Edits to a Minibinder Against an LXG Domain-Containing Protein

The target is an LXG domain-containing protein from Staphylococcus aureus, possibly one domain of it.

Target sequence: MSQTMNSNYDALEKAITQFINDDALKGKAYTSAKQFFSTVLIPLSTSMKTLSDLTKQACDNFVSRYTSEVEHIFKRIRA

Starting binder sequence: MSLAEAFKKFLKPIEKNFDRFPKILDDAVKKPLKNLKGDKKAKKYVKKIAKPLEKLKKDHKSQWKEMYDEIE

Here is the predicted structure of the unmutated complex.
Amino acid sequence: MSQTMNSNYDALEKAITQFINDDALKGKAYTSAKQFFSTVLIPLSTSMKTLSDLTKQACDNFVSRYTSEVEHIFKRIRA
Amino acid sequence: MSLAEAFKKFLKPIEKNFDRFPKILDDAVKKPLKNLKGDKKAKKYVKKIAKPLEKLKKDHKSQWKEMYDEIE
Repeated sequence: MSQTMNSNYDALEKAITQFINDDALKGKAYTSAKQFFSTVLIPLSTSMKTLSDLTKQACDNFVSRYTSEVEHIFKRIRA
Repeated sequence: MSLAEAFKKFLKPIEKNFDRFPKILDDAVKKPLKNLKGDKKAKKYVKKIAKPLEKLKKDHKSQWKEMYDEIE
């Protein structure tokens, strides 16, 4: 789940970073867009990746614990 | 209410925020790039940035469905 979404966020950040670092893009409009992208969009994308990772980890922990407890109960019932 | 159902209810607000985020990014990216519309160099970056945004929108829904199915 989060690995696929993180790959898309990484691709987005890479494209935005290429825009920011392209020195051929000059002028006030480009400078303003570069500042907004670097100070707002990149941190926002990074924050979403962190949230995605934390959400996936919580889901994996829930599934692991739930599956283990259900399997243990079934073993007792069948025994 | 089962523990799995309670956990899914906990996840619903998080999913809803993830649903809105690709749109927010798309709007935030397109406005500054629209101001550069007359420059051919800006057009290539519009495409390079739009592609992962569209994949985020598409993959987001299927990823959440897979996660909900796993909890079941």

Every structure and every outcome described here is computed; none has been measured in an experiment.

The first mutant makes four edits to the starting design. On the binder's helix 1, isoleucine 14, which grazes the target's Thr55, goes to arginine; proline 22, which touches nothing steadily, to phenylalanine; and leucine 36, which lies against the target's Phe19, Ala29 and Tyr30, to phenylalanine. On helix 2, aspartate 59, hydrogen-bonded to the target's Asn8, goes to leucine. The mutant ranks far better and becomes the incumbent. Phe36 keeps its predecessor's neighbours and adds Ala33, Phe22 reaches Met48, and Leu59 covers Thr4 and Met5, while Arg14 finds no steady partner. Added nonpolar surface probably helps, though the edits' shares can't be separated.

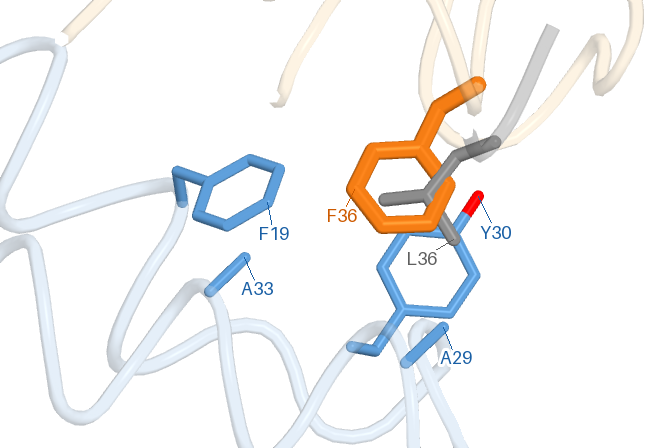
Leucine 36 to phenylalanine, with the old side chain in gray, the new one in orange and the target's Phe19, Ala29, Tyr30 and Ala33 in blue. Dashes in these pictures mark polar contacts in a single prediction; the text counts only contacts that most of the models share.

The second mutant edits both ends of the binder's helix pair. On helix 1, alanine 4, grazing the target's Phe62, goes to lysine, and phenylalanine 21, against Met48, to leucine. On helix 2, proline 52, resting on Ala11 and Leu12, goes to leucine, and isoleucine 71, on Cys59 and Phe62, to valine. Predicted affinity is about the same, so the incumbent stays. Leu21 and Leu52 keep their predecessors' target contacts, whereas Lys4 and Val71 hold none steadily. Swapping one nonpolar side chain for another plausibly changes little at 21 and 52.

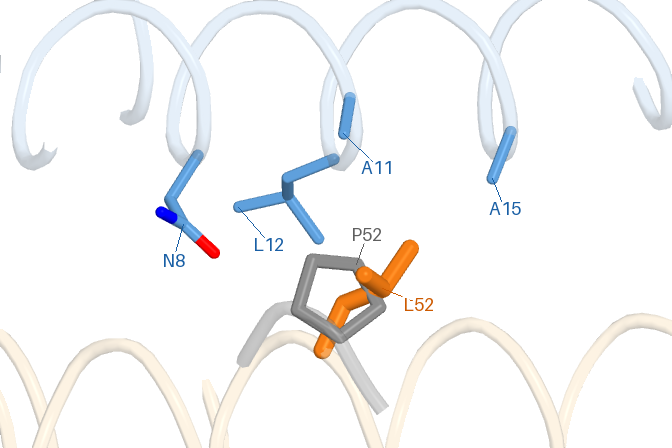
Proline 52 to leucine, beside the target's Asn8, Ala11, Leu12 and Ala15.

Next, three helix 1 edits join one on helix 2. Phenylalanine 21, on the target's Met48, goes to tyrosine; leucine 33, on Phe37, to valine; phenylalanine 36, among Phe19, Ala29, Tyr30 and Ala33, back to leucine; and helix 2's leucine 56, on Met5, Asn8 and Tyr9, to threonine. This mutant ranks level with the incumbent, which is kept. Tyr21 adds Leu44 to Met48, Val33 loses its steady contact, Leu36 keeps only Ala29 and Tyr30, and Thr56 keeps only Tyr9. The contacts lost would suggest a weaker result, so they don't explain this one.

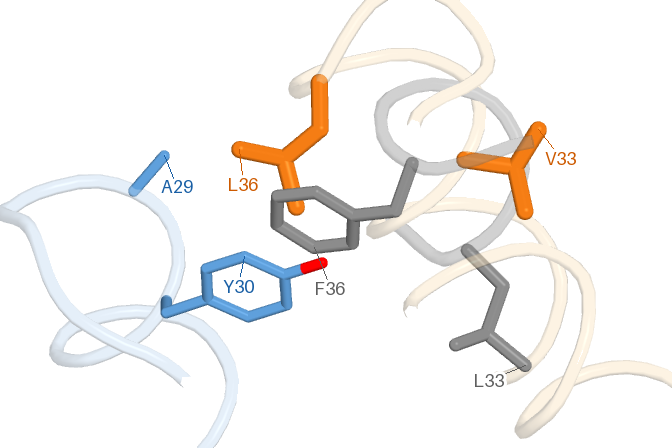
Phenylalanine 36 to leucine and leucine 33 to valine, with the old binder laid onto the new pose, near the target's Ala29 and Tyr30.

The following mutant changes phenylalanine 36 on helix 1, with its neighbours Phe19, Ala29, Tyr30 and Ala33, to tyrosine. On helix 2, isoleucine 49, on the target's Ala15 and Ile16, goes to threonine; lysine 55, on Asn8, to asparagine; and leucine 56, on Met5, Asn8 and Tyr9, to arginine. The modelled interaction gets far weaker, and the incumbent stays. Tyr36 hydrogen-bonds to the backbone of Ala29 but loses most of its packing, Thr49 keeps only Ala15, and Asn55 just grazes Asn8. Arg56 contacts Tyr9, Leu12 and Ser45, with hydrogen bonds to the serine. Polar groups may be poor substitutes for nonpolar packing here, but no single edit can be blamed.

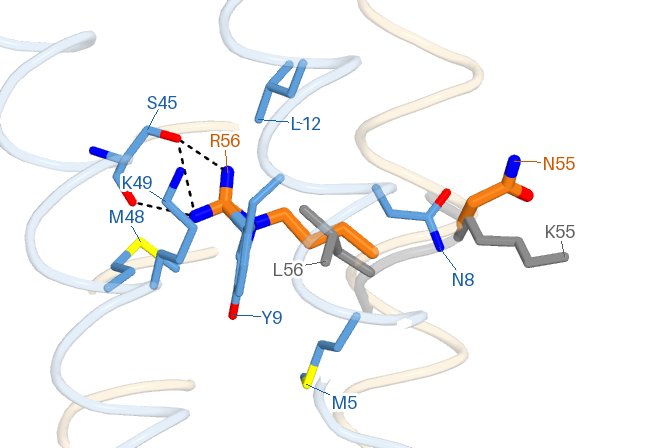
Leucine 56 to arginine and lysine 55 to asparagine, near the target's Met5, Asn8, Tyr9, Leu12, Ser45, Met48 and Lys49.

In another mutant, helix 1's phenylalanine 21, on the target's Met48, goes to methionine, and phenylalanine 36, on Phe19, Ala29, Tyr30 and Ala33, to tryptophan. On helix 2, histidine 60, brushing Met5, goes to arginine, and glutamine 63, on Lys56, to leucine. It ranks worse, and the incumbent carries on. Met21 gains Leu44 and Ser47, Arg60 still only brushes Met5, and Leu63 moves to Met1 and Met5. Trp36 meets Phe19 and Phe37 but leaves Ala29, Tyr30 and Ala33; its greater size may fit less well, though the edits came together.

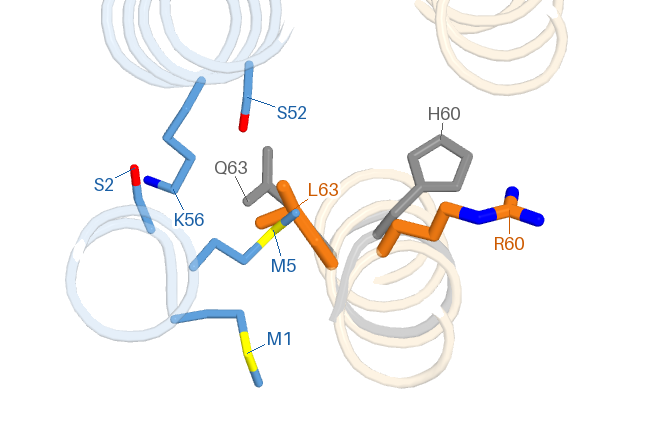
Glutamine 63 to leucine and histidine 60 to arginine, near the target's Met1, Ser2, Met5, Ser52 and Lys56.

Two helix 2 edits make the next mutant: alanine 42, resting on the target's Tyr30, to threonine, and leucine 56, on Met5, Asn8 and Tyr9, to valine. Predicted affinity is neither clearly higher nor lower, so the incumbent remains. Thr42 hydrogen-bonds to Tyr30, and Val56 keeps Asn8 and Tyr9 but not Met5. The shorter side chain is still nonpolar, which may be why it is tolerated.

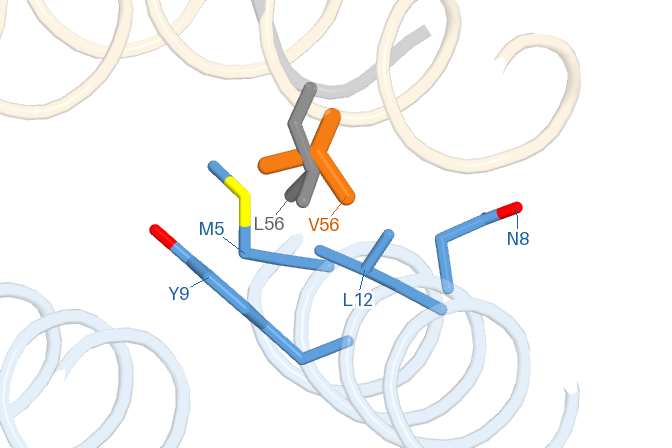
Leucine 56 to valine, near the target's Met5, Asn8, Tyr9 and Leu12.

Now helix 1's valine 29, on the target's Leu41, goes to threonine. On helix 2, tyrosine 45, which packs among Gln18, Phe19, Asp22 and Leu25 and hydrogen-bonds to Asp22 and the backbone of Gln18, goes to leucine; lysine 48, hydrogen-bonded to Gln18, to tyrosine; and leucine 56, on Met5, Asn8 and Tyr9, to glycine. The mutant is predicted to diminish binding greatly, and the incumbent holds. The model settles on no reliable placement, so new contacts can't be read. Leucine cannot make tyrosine's side-chain hydrogen bonds and glycine has no side chain to pack, which may contribute.

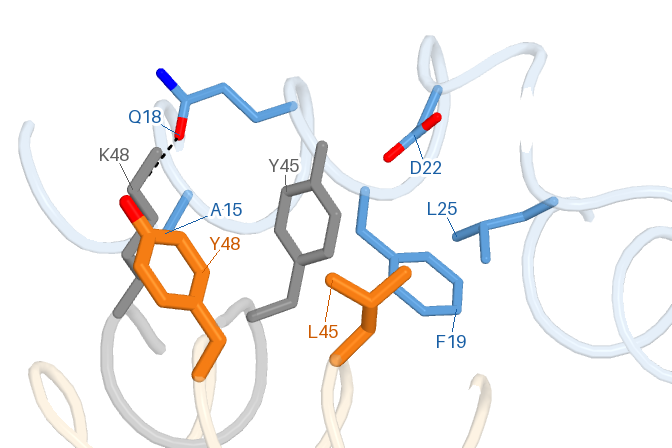
Tyrosine 45 to leucine and lysine 48 to tyrosine, near the target's Ala15, Gln18, Phe19, Asp22 and Leu25.

Another mutant edits helix 1 at leucine 25, on the target's Leu44 and Met48, to valine; valine 29, on Leu41, to methionine; and leucine 33, on Phe37, to arginine. In the loop, lysine 41, on Ala24, goes to tryptophan. The ranking barely moves, and the incumbent stays. The helix 1 replacements hold no steady contacts, but Trp41 lies against Phe19, Tyr30 and Phe37. This broad aromatic contact may offset the losses.

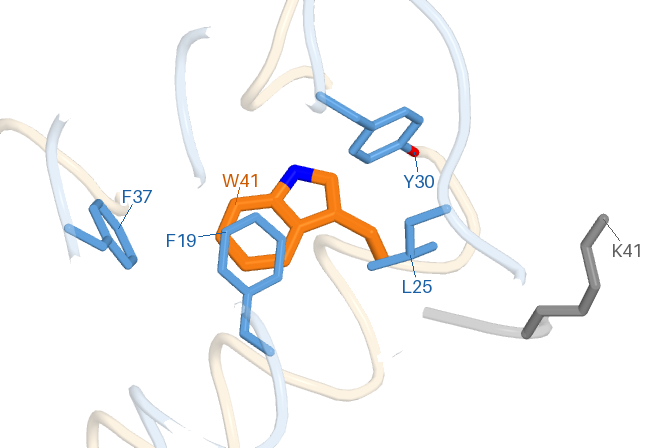
Lysine 41 to tryptophan, with the old binder laid onto the new pose, near the target's Phe19, Leu25, Tyr30 and Phe37.

The next mutant changes leucine 3 on helix 1, against the target's Phe62, to phenylalanine. On helix 2, isoleucine 49, on Ala15 and Ile16, goes to phenylalanine; glutamate 66, grazing Met1, to isoleucine; and methionine 67, on Thr55, Lys56 and Cys59, to glutamate. The modelled interaction gets weaker, so the incumbent is retained. Phe3 adds Tyr66 and Phe49 adds Phe19 and Phe37, but Ile66 has no steady contact and Glu67 only skims Cys59. Exchanging a nonpolar side chain for a charged one at 67 may cost more than the added aromatic packing returns.

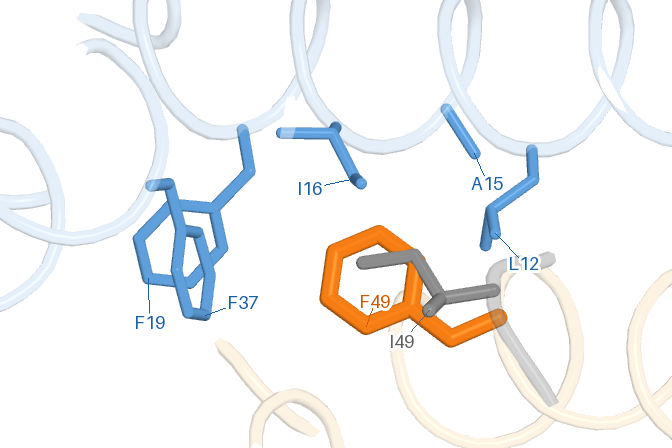
Isoleucine 49 to phenylalanine, near the target's Leu12, Ala15, Ile16, Phe19 and Phe37.

Two edits come next: helix 1's proline 32, against the target's Phe37, to tyrosine, and the loop's lysine 41, on Ala24, to methionine. Together they are predicted to boost binding, and this mutant replaces the incumbent. Tyr32 spreads over Ala33, Phe36 and Phe37, while Met41 rests on Leu25. A larger aromatic ring beside aromatic target residues is a likely contributor, but neither edit is isolated.

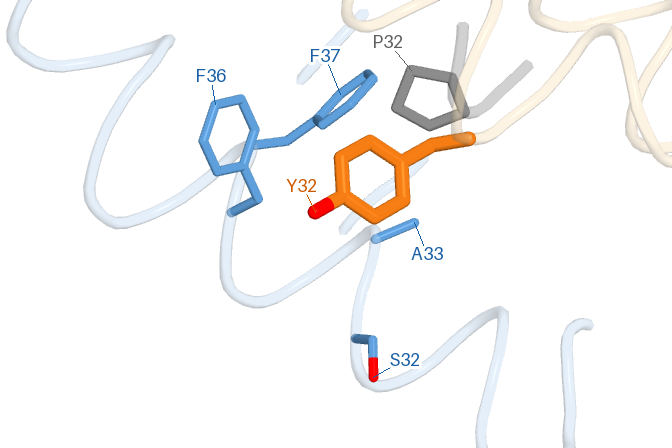
Proline 32 to tyrosine, near the target's Ser32, Ala33, Phe36 and Phe37.

On the new incumbent, helix 1's phenylalanine 7, on the target's Ala58, Cys59 and Phe62, goes to tyrosine, and arginine 14, skimming Leu51 and Thr55, to glutamate. The loop's aspartate 39, hydrogen-bonded to Tyr30, goes to leucine, and helix 2's histidine 60, which packs on Met5 and hydrogen-bonds to Tyr9, to phenylalanine. The mutant ranks far worse, and the incumbent is unchanged. Tyr7 loses Ala58, Glu14 rests on Leu51, Leu39 packs against Tyr30, and Phe60 only brushes Met5. Losing the hydrogen bonds at 39 and 60 may hurt, as may reversing the charge at 14.

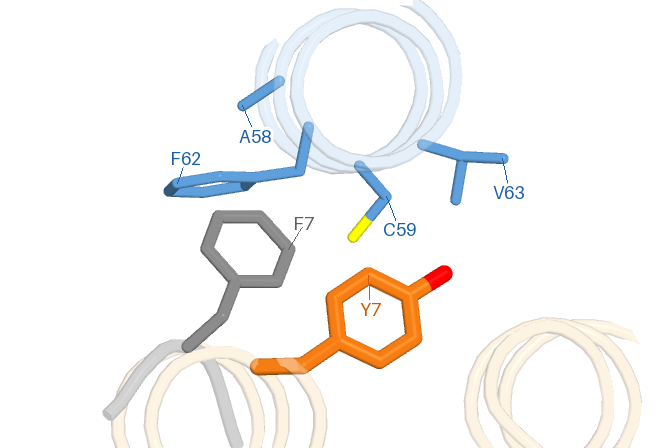
Phenylalanine 7 to tyrosine, near the target's Ala58, Cys59, Phe62 and Val63.

A further mutant takes helix 1's asparagine 17, brushing the target's Met48, to phenylalanine, and alanine 28, on Phe36, Phe37 and Leu41, to glycine. On helix 2, leucine 56, on Met5, Asn8, Tyr9 and Leu12, goes to glutamine, and glutamate 70, salt-bridged to Lys56 though near the like-charged Asp60, to valine. Predicted affinity is lower, and the incumbent stays. Phe17 reaches Leu51, Gly28 barely meets Phe36 and Leu41, and Val70 touches nothing steadily. Gln56 packs on Asn8 and Tyr9 and hydrogen-bonds to Asn8 and the backbones of Met5 and Tyr9. Those bonds evidently don't make up for the mutant's other losses.

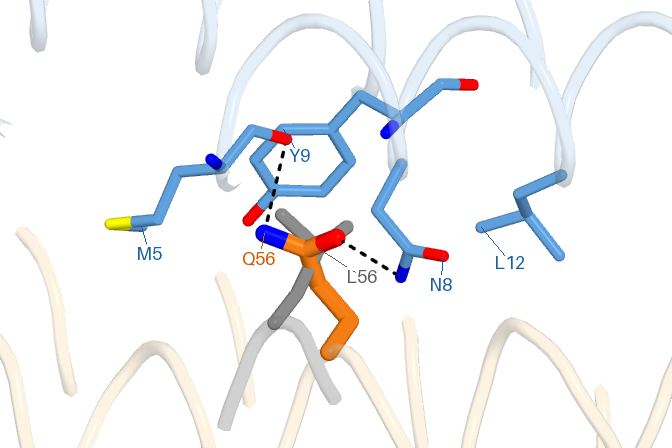
Leucine 56 to glutamine, near the target's Met5, Asn8, Tyr9 and Leu12.

Next, helix 1's alanine 28, on the target's Phe36, Phe37 and Leu41, goes to methionine, and phenylalanine 36, on Ala29 and Tyr30, to asparagine. Helix 2's proline 52, on Ala11 and Leu12, goes to glycine, and glutamine 63, on Met5 and Lys56, to glutamate. This one ranks worse, leaving the incumbent in place. Met28 trades Phe37 for Val40, Glu63 keeps its contacts, Asn36 holds none, and Gly52 only grazes Leu12. Lost nonpolar packing at 36 and 52 is a plausible cause.

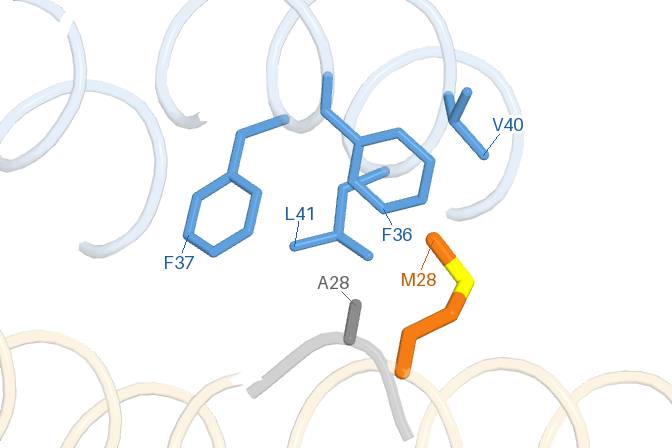
Alanine 28 to methionine, near the target's Phe36, Phe37, Val40 and Leu41.

Another mutant changes helix 1's arginine 14, skimming the target's Leu51 and Thr55, to valine, and tyrosine 32, on Ala33, Phe36 and Phe37, to phenylalanine. On helix 2, tyrosine 45, with its packing and hydrogen bonds around Gln18 and Asp22, goes to glutamine, and leucine 59, on Thr4, Met5 and Asn8, to glutamine. Binding is predicted to diminish greatly, and the incumbent survives. Val14 rests on Leu51, and Phe32 shifts to Phe19, Tyr30 and Ala33. Gln45 retains only Leu25, while Gln59 keeps Met5 and hydrogen-bonds to Asn8. The loss of tyrosine's ring and hydrogen bonds at 45 may matter most, but this mutant can't prove it.

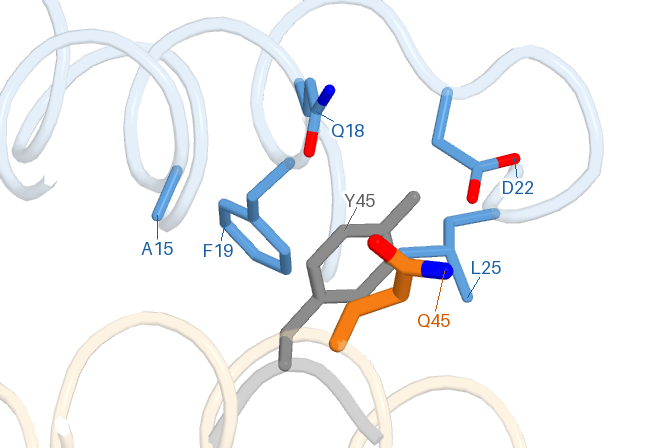
Tyrosine 45 to glutamine, near the target's Ala15, Gln18, Phe19, Asp22 and Leu25.

A lighter mutant makes two helix 1 edits: arginine 14, skimming the target's Leu51 and Thr55, to lysine, and asparagine 17, skimming Met48, to glycine. Its rank is practically the same, so the incumbent stays. Both new residues make the same slight contacts as before. Lysine also preserves the positive charge, consistent with the small effect.

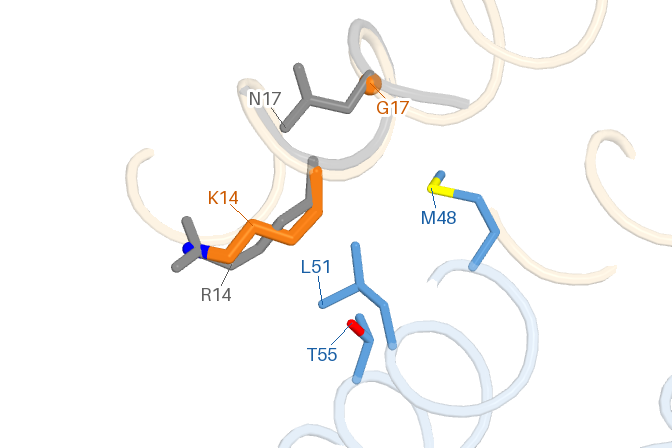
Arginine 14 to lysine and asparagine 17 to glycine, near the target's Met48, Leu51 and Thr55.

Then helix 1's phenylalanine 21, among the target's Tyr9, Leu44, Ser45 and Met48, goes to tyrosine, and the loop's aspartate 39, hydrogen-bonded to Tyr30, to serine. The modelled interaction is neither stronger nor weaker to any clear degree, and the incumbent is kept. Tyr21 retains Leu44 and Met48, and Ser39 still hydrogen-bonds to Tyr30. Keeping that bond may explain why serine is tolerated.

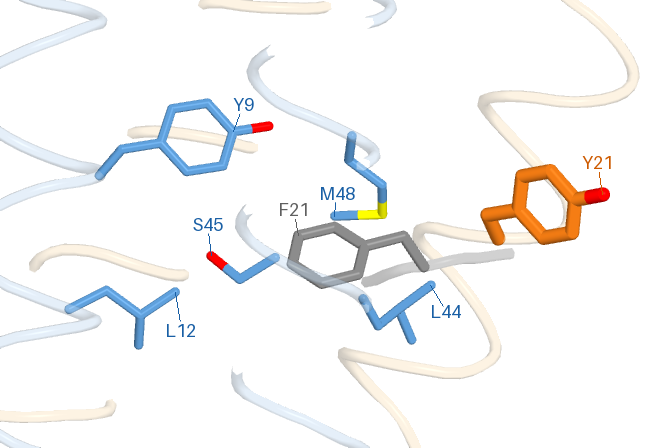
Phenylalanine 21 to tyrosine, near the target's Tyr9, Leu12, Leu44, Ser45 and Met48.

The following mutant edits helix 1 at phenylalanine 10, grazing the target's Ala58, to tyrosine; proline 13, without steady contact, to glutamate; and arginine 20, likewise without one, to phenylalanine. The loop's methionine 41, on Leu25, goes to arginine. The mutant ranks better and becomes the incumbent. Arg41 stays on Leu25 and hydrogen-bonds to the backbone of Ala24, a likely benefit. Tyr10 only grazes Thr55 and Ala58, and Glu13 and Phe20 still touch nothing steadily, so the contacts don't show what those edits contribute.

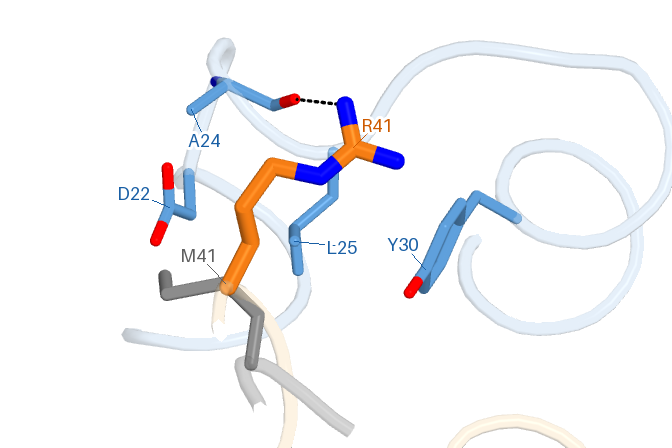
Methionine 41 to arginine, near the target's Asp22, Ala24, Leu25 and Tyr30.

Against this incumbent, helix 1's alanine 4, grazing the target's Phe62, goes to lysine; phenylalanine 21, on Leu44 and Met48, to glycine; and leucine 33, on Phe19 and Phe37, to serine. Helix 2's isoleucine 71, on Phe62, goes to valine. Predicted affinity is about equal, so the incumbent stands. Lys4 grazes Phe62 and Tyr66, Gly21 barely meets Leu44 and Met48, Ser33 holds nothing steadily, and Val71 keeps Phe62. Arg41 also forms a salt bridge with Asp22, which may offset some lost packing.

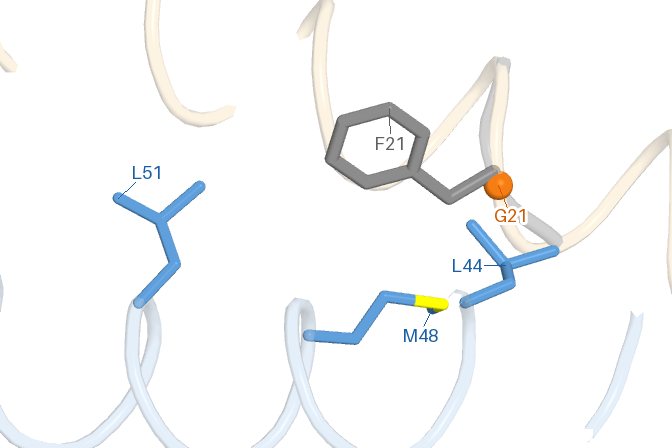
Phenylalanine 21 to glycine, near the target's Leu44, Met48 and Leu51.

The overall best is the mutant that introduced Tyr10, Glu13, Phe20 and Arg41, which ranks far better than the starting design in these predictions.

Final binder sequence: MSLAEAFKKYLKEREKNFDFFFKILDDAVKKYLKNFKGDKRAKKYVKKIAKPLEKLKKLHKSQWKEMYDEIE

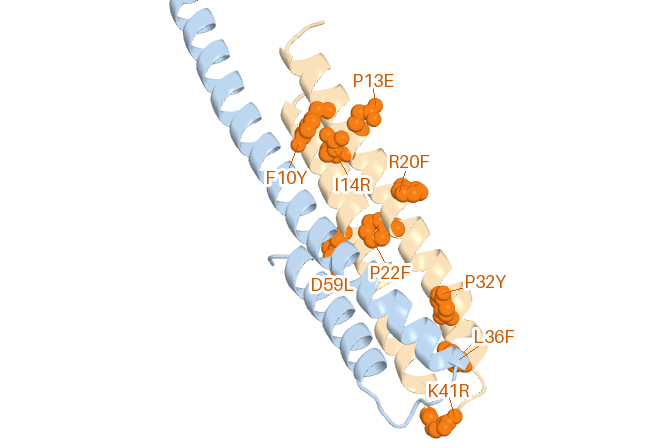
The whole final complex, with the target in pale blue, the binder in pale orange and the side chains that differ from the start as orange spheres.

What this target wants, as far as the predictions show, is a largely nonpolar binder face with a few well-placed polar groups. On helix 1, they favor phenylalanine or leucine at 36, against the target's Ala29 and Tyr30; mutants with tyrosine, tryptophan or asparagine there all fare worse, always alongside other edits. An aromatic at 32 suits Ala33 and the phenylalanines near it. Position 14 does best with a positive charge, as mutants with glutamate or valine rank far worse, again in company. Positions 21 and 33 look forgiving, since even glycine at 21 and serine at 33 leave the ranking about level.

On helix 2, tyrosine at 45 is worth keeping for both its ring and its hydrogen bonds near Gln18 and Asp22: both mutants that lose it fall far behind, though neither isolates it. Isoleucine at 49 and leucine at 59 fit their nonpolar neighbours, and 56 accepts leucine, valine or threonine, while arginine, glycine and glutamine appear only in weaker mutants. In the loop, a hydrogen-bonding side chain at 39 can hold Tyr30, and arginine at 41 can reach Ala24 and sometimes Asp22. The predictions advise against stripping out several packing residues at once, or trading them for polar groups merely because new hydrogen bonds appear.